Engineer: The target is a bacterial DUF6917 domain-containing protein, possibly just one domain of it.

Target sequence: MIQTVKRTVKRKVDGAFVALLFHKQQERGMRLIEFETRCVQAGEIHEIVTTTHHEAEKGDRIDRVGFLGFAEMKCGGVIGRGDAVMIQNQVIGHVLGFDDCHFPNHYNILISTQETMMADDLELEVEMLISFGAGN

Starting antibody Fv, numbered sequentially along each chain: VH: EVQLVQSGAEVKKPGSSVKVSCKASGGNFSDYDFSWVRQAPGQGLEWMGGIGLDVGATNYAQKFQGRVTITADESTSTAYMELSSLRSEDTAVYYCARHDVERASKEIWGQGTLVTVSS VL: NFMLTQPHSVSESPGKTVTISCTRSSGKLVPPLLYWYQQRPGSAPTTVIYRATLRTSGVPDRFSGSIDSSSNSASLTISGLKTEDEADYYCQSQSIKTQGVVFGGGTKLTVL

Where is the site?

Analyst: It spans strands and loops around target M86 to I92, plus a stretch from Q114 to M128 that mixes hydrophobic and acidic residues. The light chain makes most of the contacts. Every structure and binding effect here is computed, not measured.

Engineer: The first round swaps in light T53H and Q99H. What happens?

Analyst: The variant is far less likely to bind, by the model. Light T53 hydrogen-bonds to target Q114, while light Q99 only grazes target Q88. A bulkier histidine may disrupt that bond, but no reliable pose emerges to show it.

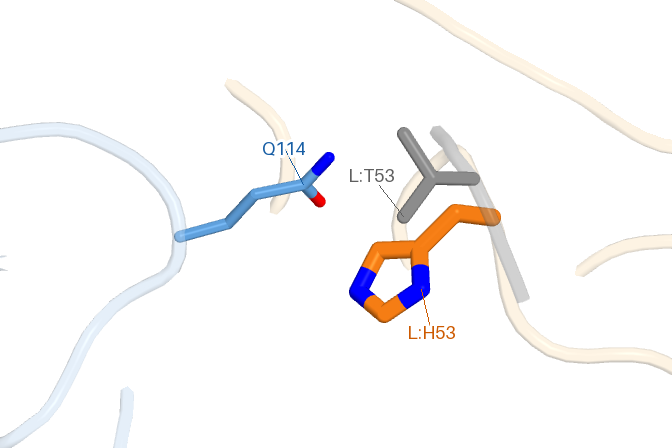
Light T53H by target Q114, with the old side chain gray, the new one orange and the target blue. Each close-up shows one of several predicted models, with close polar atoms joined by dashes; the discussion ignores those that don't recur across predictions.

Engineer: What about light Q94N and I96L, in CDR-L3?

Analyst: That pair is predicted to bind more tightly and becomes the parent sequence, the base for further swaps. The shorter light N94 gives up a hydrogen bond to target Q90. Light L96 keeps the backbone bond to target Q88 and the contact with L122, trading M128 for I87 and Q90. Light K28 also gains a salt bridge to target E115. Leucine may fit this patch better, though neither swap is isolated.

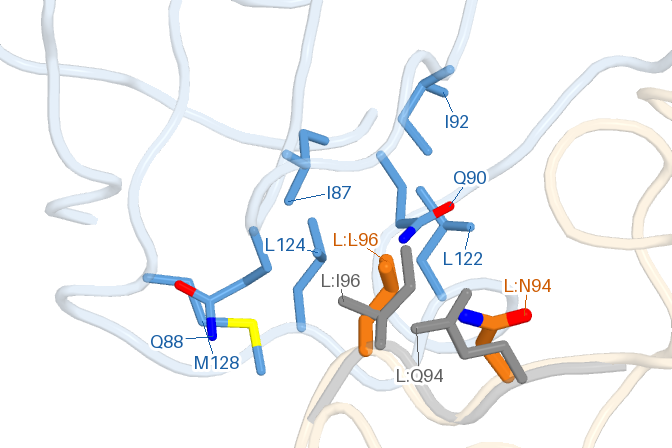
Light I96L and Q94N among target I87, Q88, Q90, L122 and M128.

Engineer: And heavy V101Q with light V30R?

Analyst: They are expected to hurt badly. Light V30 rests against target M117 and D121, while heavy V101 skims target M86 and N89. The variant cannot be placed with confidence; arginine may be too large for valine's space.

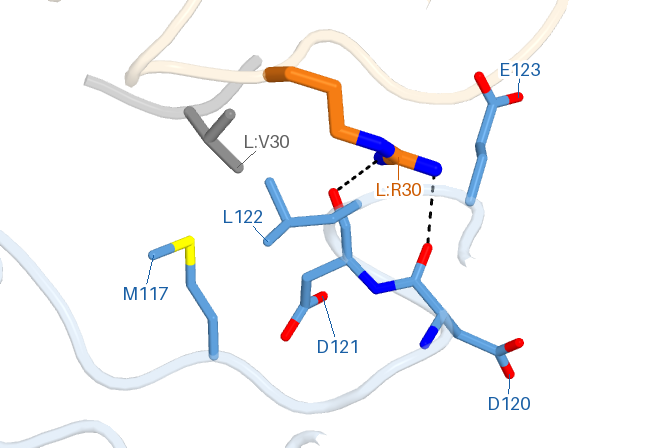
Light V30R near target M117, D121 and L122.

Engineer: How do light S95G and Q99L fare?

Analyst: They are far inferior by the score, with no dependable pose. The original residues only brush target E123, Q88 and N89, so contacts explain little. Glycine might loosen CDR-L3.

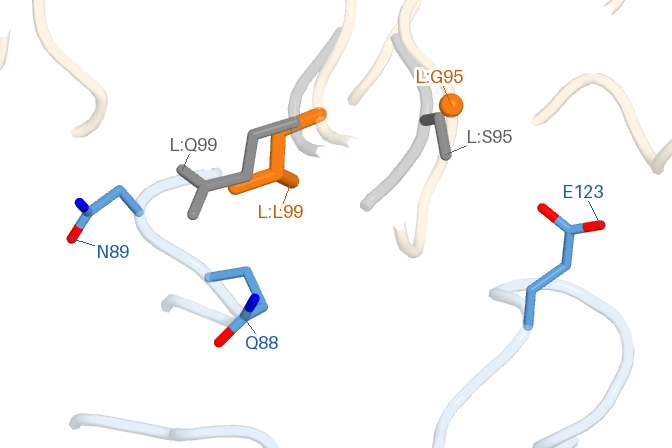
Light S95G and Q99L, overlaid on the earlier pose, with target Q88, N89 and E123.

Engineer: What of heavy G52E and D54N, in CDR-H2?

Analyst: This is expected to be a stronger binder, and both swaps carry forward. Heavy E52 reaches target N89, where glycine has no side chain to offer. Heavy 54 makes no lasting contact either way. The added packing plausibly helps, but so might removing the aspartate's charge.

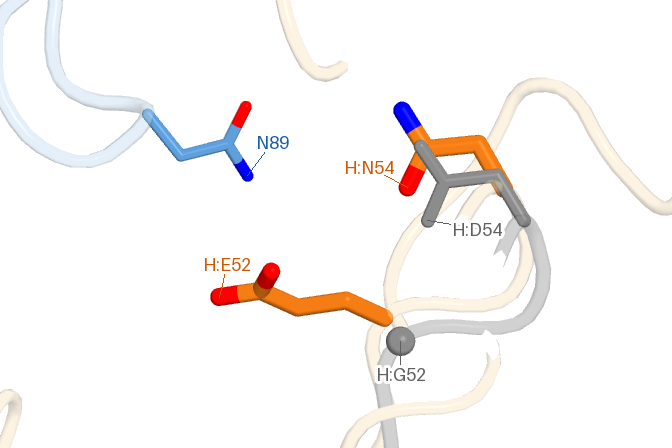
Heavy G52E and D54N beside target N89.

Engineer: Suppose we take heavy E102A and light P32L.

Analyst: Predicted binding is much weaker, and the pose is uncertain. Alanine cannot keep heavy E102's salt bridge to target K6. Light P32 nestles against target I92 and M117, and its rigid ring may shape CDR-L1. Either loss could matter.

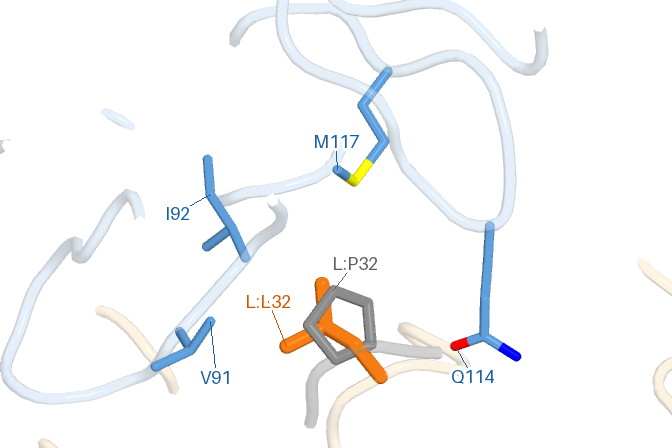
Light P32L with target V91, I92, Q114 and M117.

Engineer: And light L96I with K97H?

Analyst: By the model, binding is far less likely. In the parent sequence, light L96 touches target I87, Q88, Q90 and L122, and light K97 pairs with target E125. The new contacts are unresolved. Since the starting design accommodates isoleucine, I suspect the mostly neutral histidine, a poor partner for an acid.

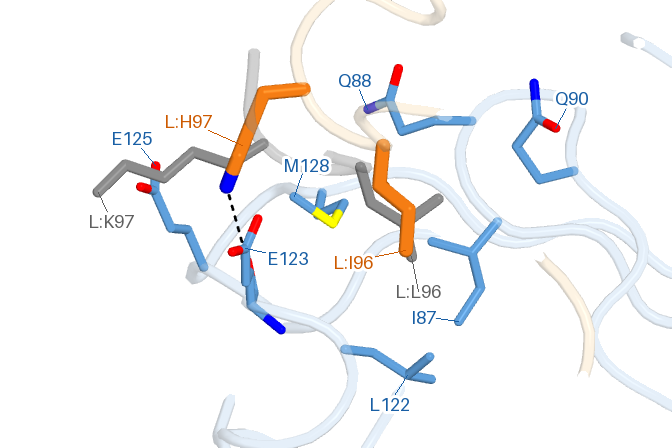
Light L96I and K97H near target I87, L122 and E125.

Engineer: What do heavy E52L and light Q99T do?

Analyst: They are expected to hurt greatly. Heavy L52 scarcely reaches target N89, and light T99 loses the faint touch on target Q88. Light K97 shifts its packing from target E125 to E123. Despite gains elsewhere, the amides of target Q88 and N89 may prefer longer polar partners.

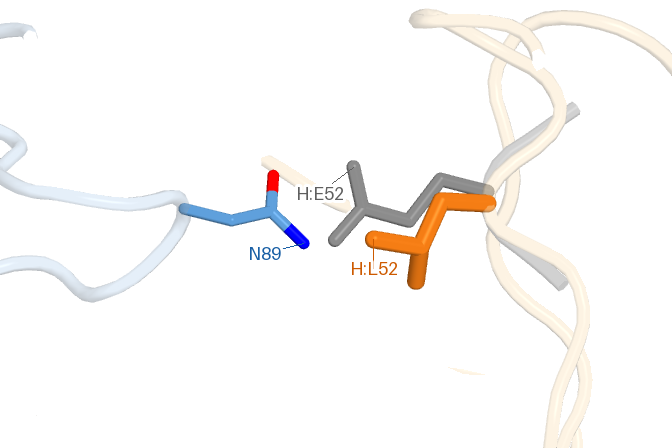
Heavy E52L beside target N89.

Engineer: How about heavy E102T and light N94Y?

Analyst: The score is essentially unchanged. Heavy T102 loses the salt bridge to target K6 and the packing against M86. In a shifted pose, light Y94 bonds to target Q88's backbone and lies against Q90. Gains may offset losses, and the parent sequence stays.

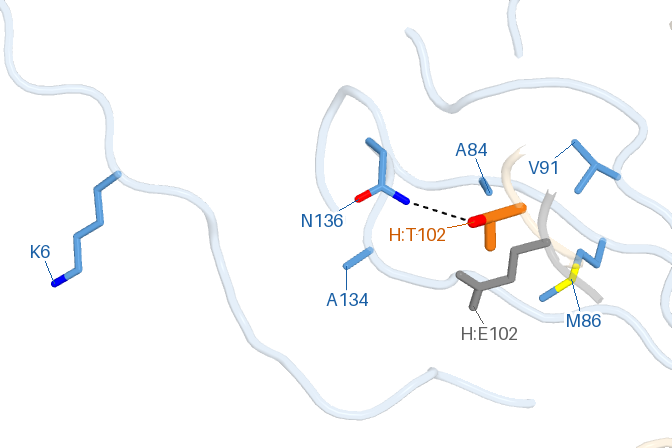
Heavy E102T among target K6, M86, V91 and N136.

Engineer: And a round with light V30D and K97F?

Analyst: That is expected to be a far weaker binder, with no trustworthy placement. Aspartate would put a negative charge beside target M117 and acidic D121, and phenylalanine cannot form a salt bridge with target E125. Both are plausible costs.

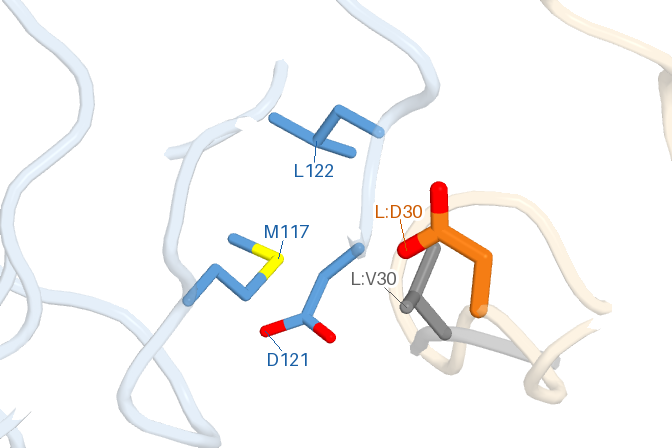
Light V30D, overlaid on the earlier pose, by target M117, D121 and L122.

Engineer: What follows from light P31L and N94V?

Analyst: Predicted binding holds level, so neither is kept. Light L31 still meets target Q114 and E115, adding a backbone bond to the latter, and light V94 leans on target Q90. The pose moves, however, and light L96 leaves target I87.

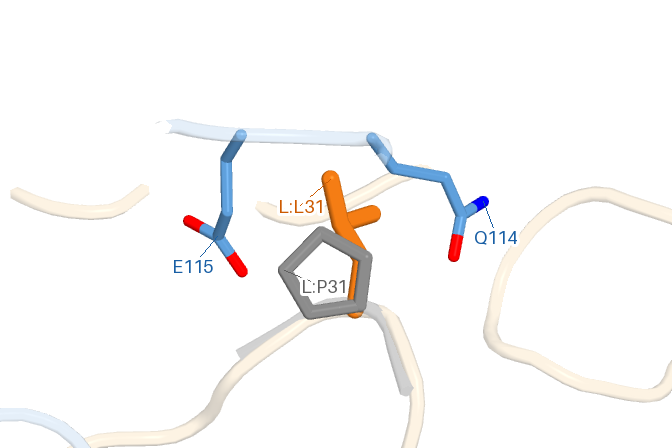
Light P31L with target Q114 and E115.

Engineer: How do light K28Y and T53L compare?

Analyst: They are much inferior by the score. Tyrosine cannot reproduce light K28's salt bridge to target D121, nor leucine light T53's hydrogen bond to target Q114. Losing those polar links is a likely cause, though the pose is too uncertain to tell.

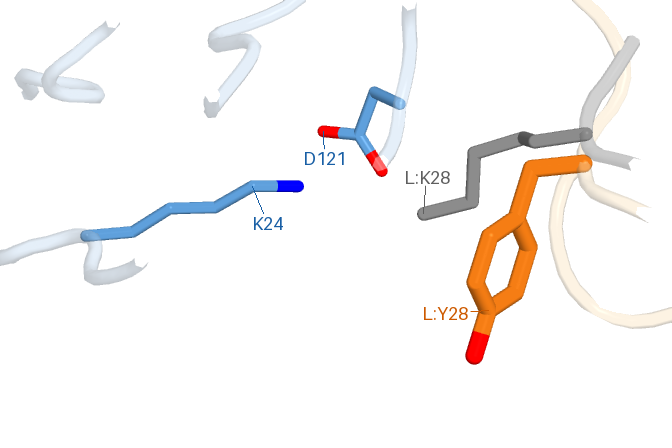
Light K28Y, overlaid on the earlier pose, near target K24 and D121.

Engineer: What about heavy D33T and light N94Q?

Analyst: The model finds binding about as likely, and the parent sequence stands. Heavy 33 loses its hydrogen bond to target N89, while light Q94 restores one to target Q90, perhaps an even trade.

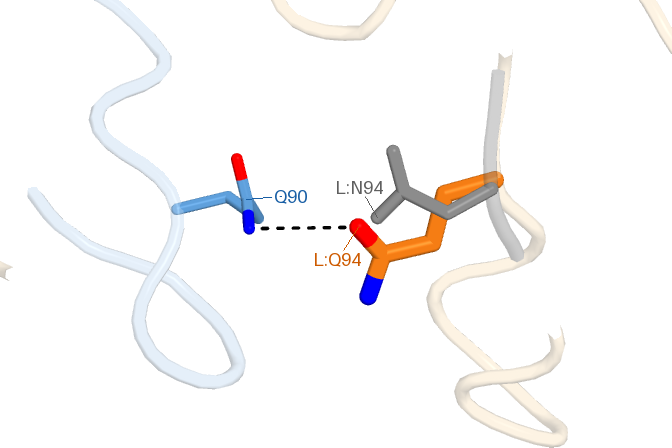
Light N94Q beside target Q90.

Engineer: And heavy D33N with light Q99R?

Analyst: The pair is superior by the score and joins the parent sequence. Light R99 lies against target Q88, plausibly through its longer reach. Heavy N33 only grazes target N89, but heavy N54 now hydrogen-bonds to that residue and heavy V55 settles against it. The credit cannot be divided.

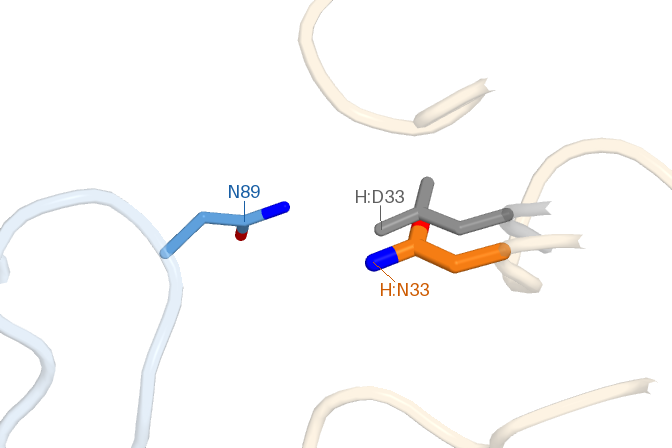
Heavy D33N beside target N89.

Engineer: What do heavy D100S and R103K change in CDR-H3?

Analyst: They are expected to make little difference, and aren't adopted. Heavy 100 has no stable target contact either way, and heavy K103 loses arginine's contact with target N136, which seems dispensable.

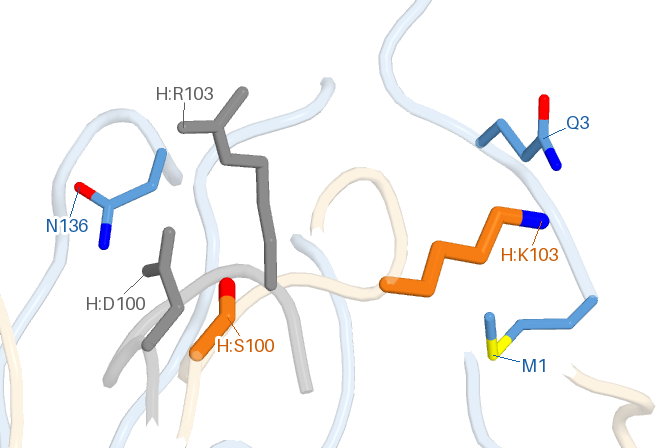
Heavy D100S and R103K with target M1, Q3 and N136.

Engineer: And heavy R103K with light L29I?

Analyst: It roughly ties by the score, so the parent sequence remains. The target N136 contact goes again, and neither side chain at light 29 steadily engages the target.

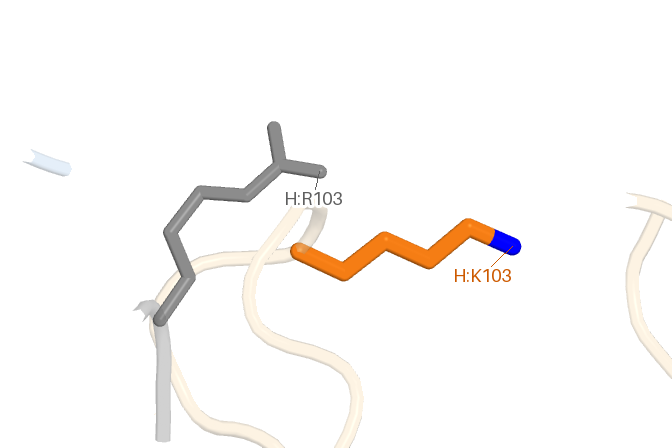
Heavy R103K, with the old binder overlaid on the new pose and no target residue close enough to draw.

Engineer: How about heavy V101G and light K28H?

Analyst: That variant is predicted to bind more weakly. Light H28 keeps a hydrogen bond to target D121 but loses lysine's salt bridges to D121 and E115. Heavy G101 offers target N89 little surface, heavy V55 leaves it too, and light L96 loses its backbone bond to target Q88. New polar contacts elsewhere apparently don't compensate.

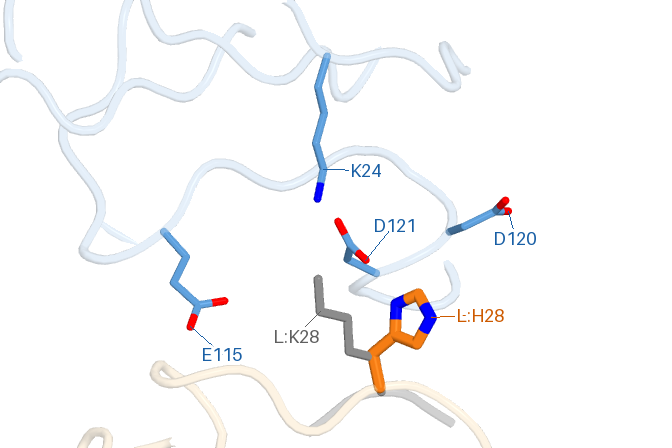
Light K28H among target K24, E115, D120 and D121.

Engineer: Which design is best overall?

Analyst: The one carrying heavy D33N, G52E and D54N with light Q94N, I96L and Q99R. It is far superior to the start by the score, with a confidently predicted interface.

Its sequence: VH: EVQLVQSGAEVKKPGSSVKVSCKASGGNFSDYNFSWVRQAPGQGLEWMGGIELNVGATNYAQKFQGRVTITADESTSTAYMELSSLRSEDTAVYYCARHDVERASKEIWGQGTLVTVSS VL: NFMLTQPHSVSESPGKTVTISCTRSSGKLVPPLLYWYQQRPGSAPTTVIYRATLRTSGVPDRFSGSIDSSSNSASLTISGLKTEDEADYYCQSNSLKTRGVVFGGGTKLTVL

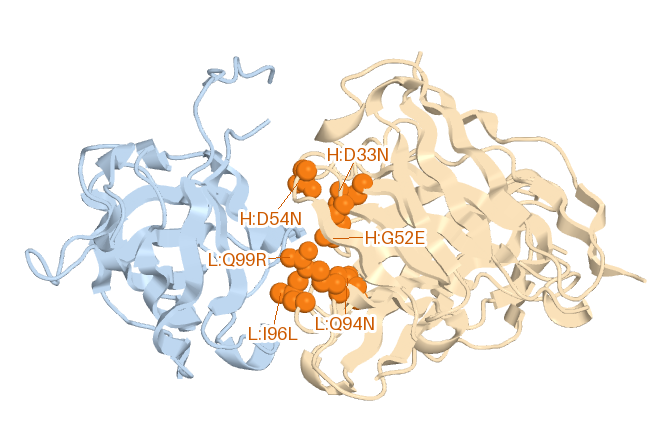
The whole final complex, target pale blue and binder pale orange, with side chains changed from the start as orange spheres.

Engineer: So what does this target want?

Analyst: Swaps come in pairs, so single-position preferences are inferences. The predictions favor compact nonpolar light V30 and P32 against target M117, and leucine at light 96 by target I87 and L122. They favor lysines at light 28 and 97, facing target E115, D121 and E125, and a small hydrogen-bonding residue at light 53 for target Q114. Target Q88 suits a long, polar light R99, while target N89 suits polar heavy E52 and N54 flanked by heavy V55 and V101.

Light 31 and 94 and heavy 100 and 103 look tolerant. The predictions discourage charge at light 30, aromatic replacements for those lysines, and glycine at light 95 or heavy 101.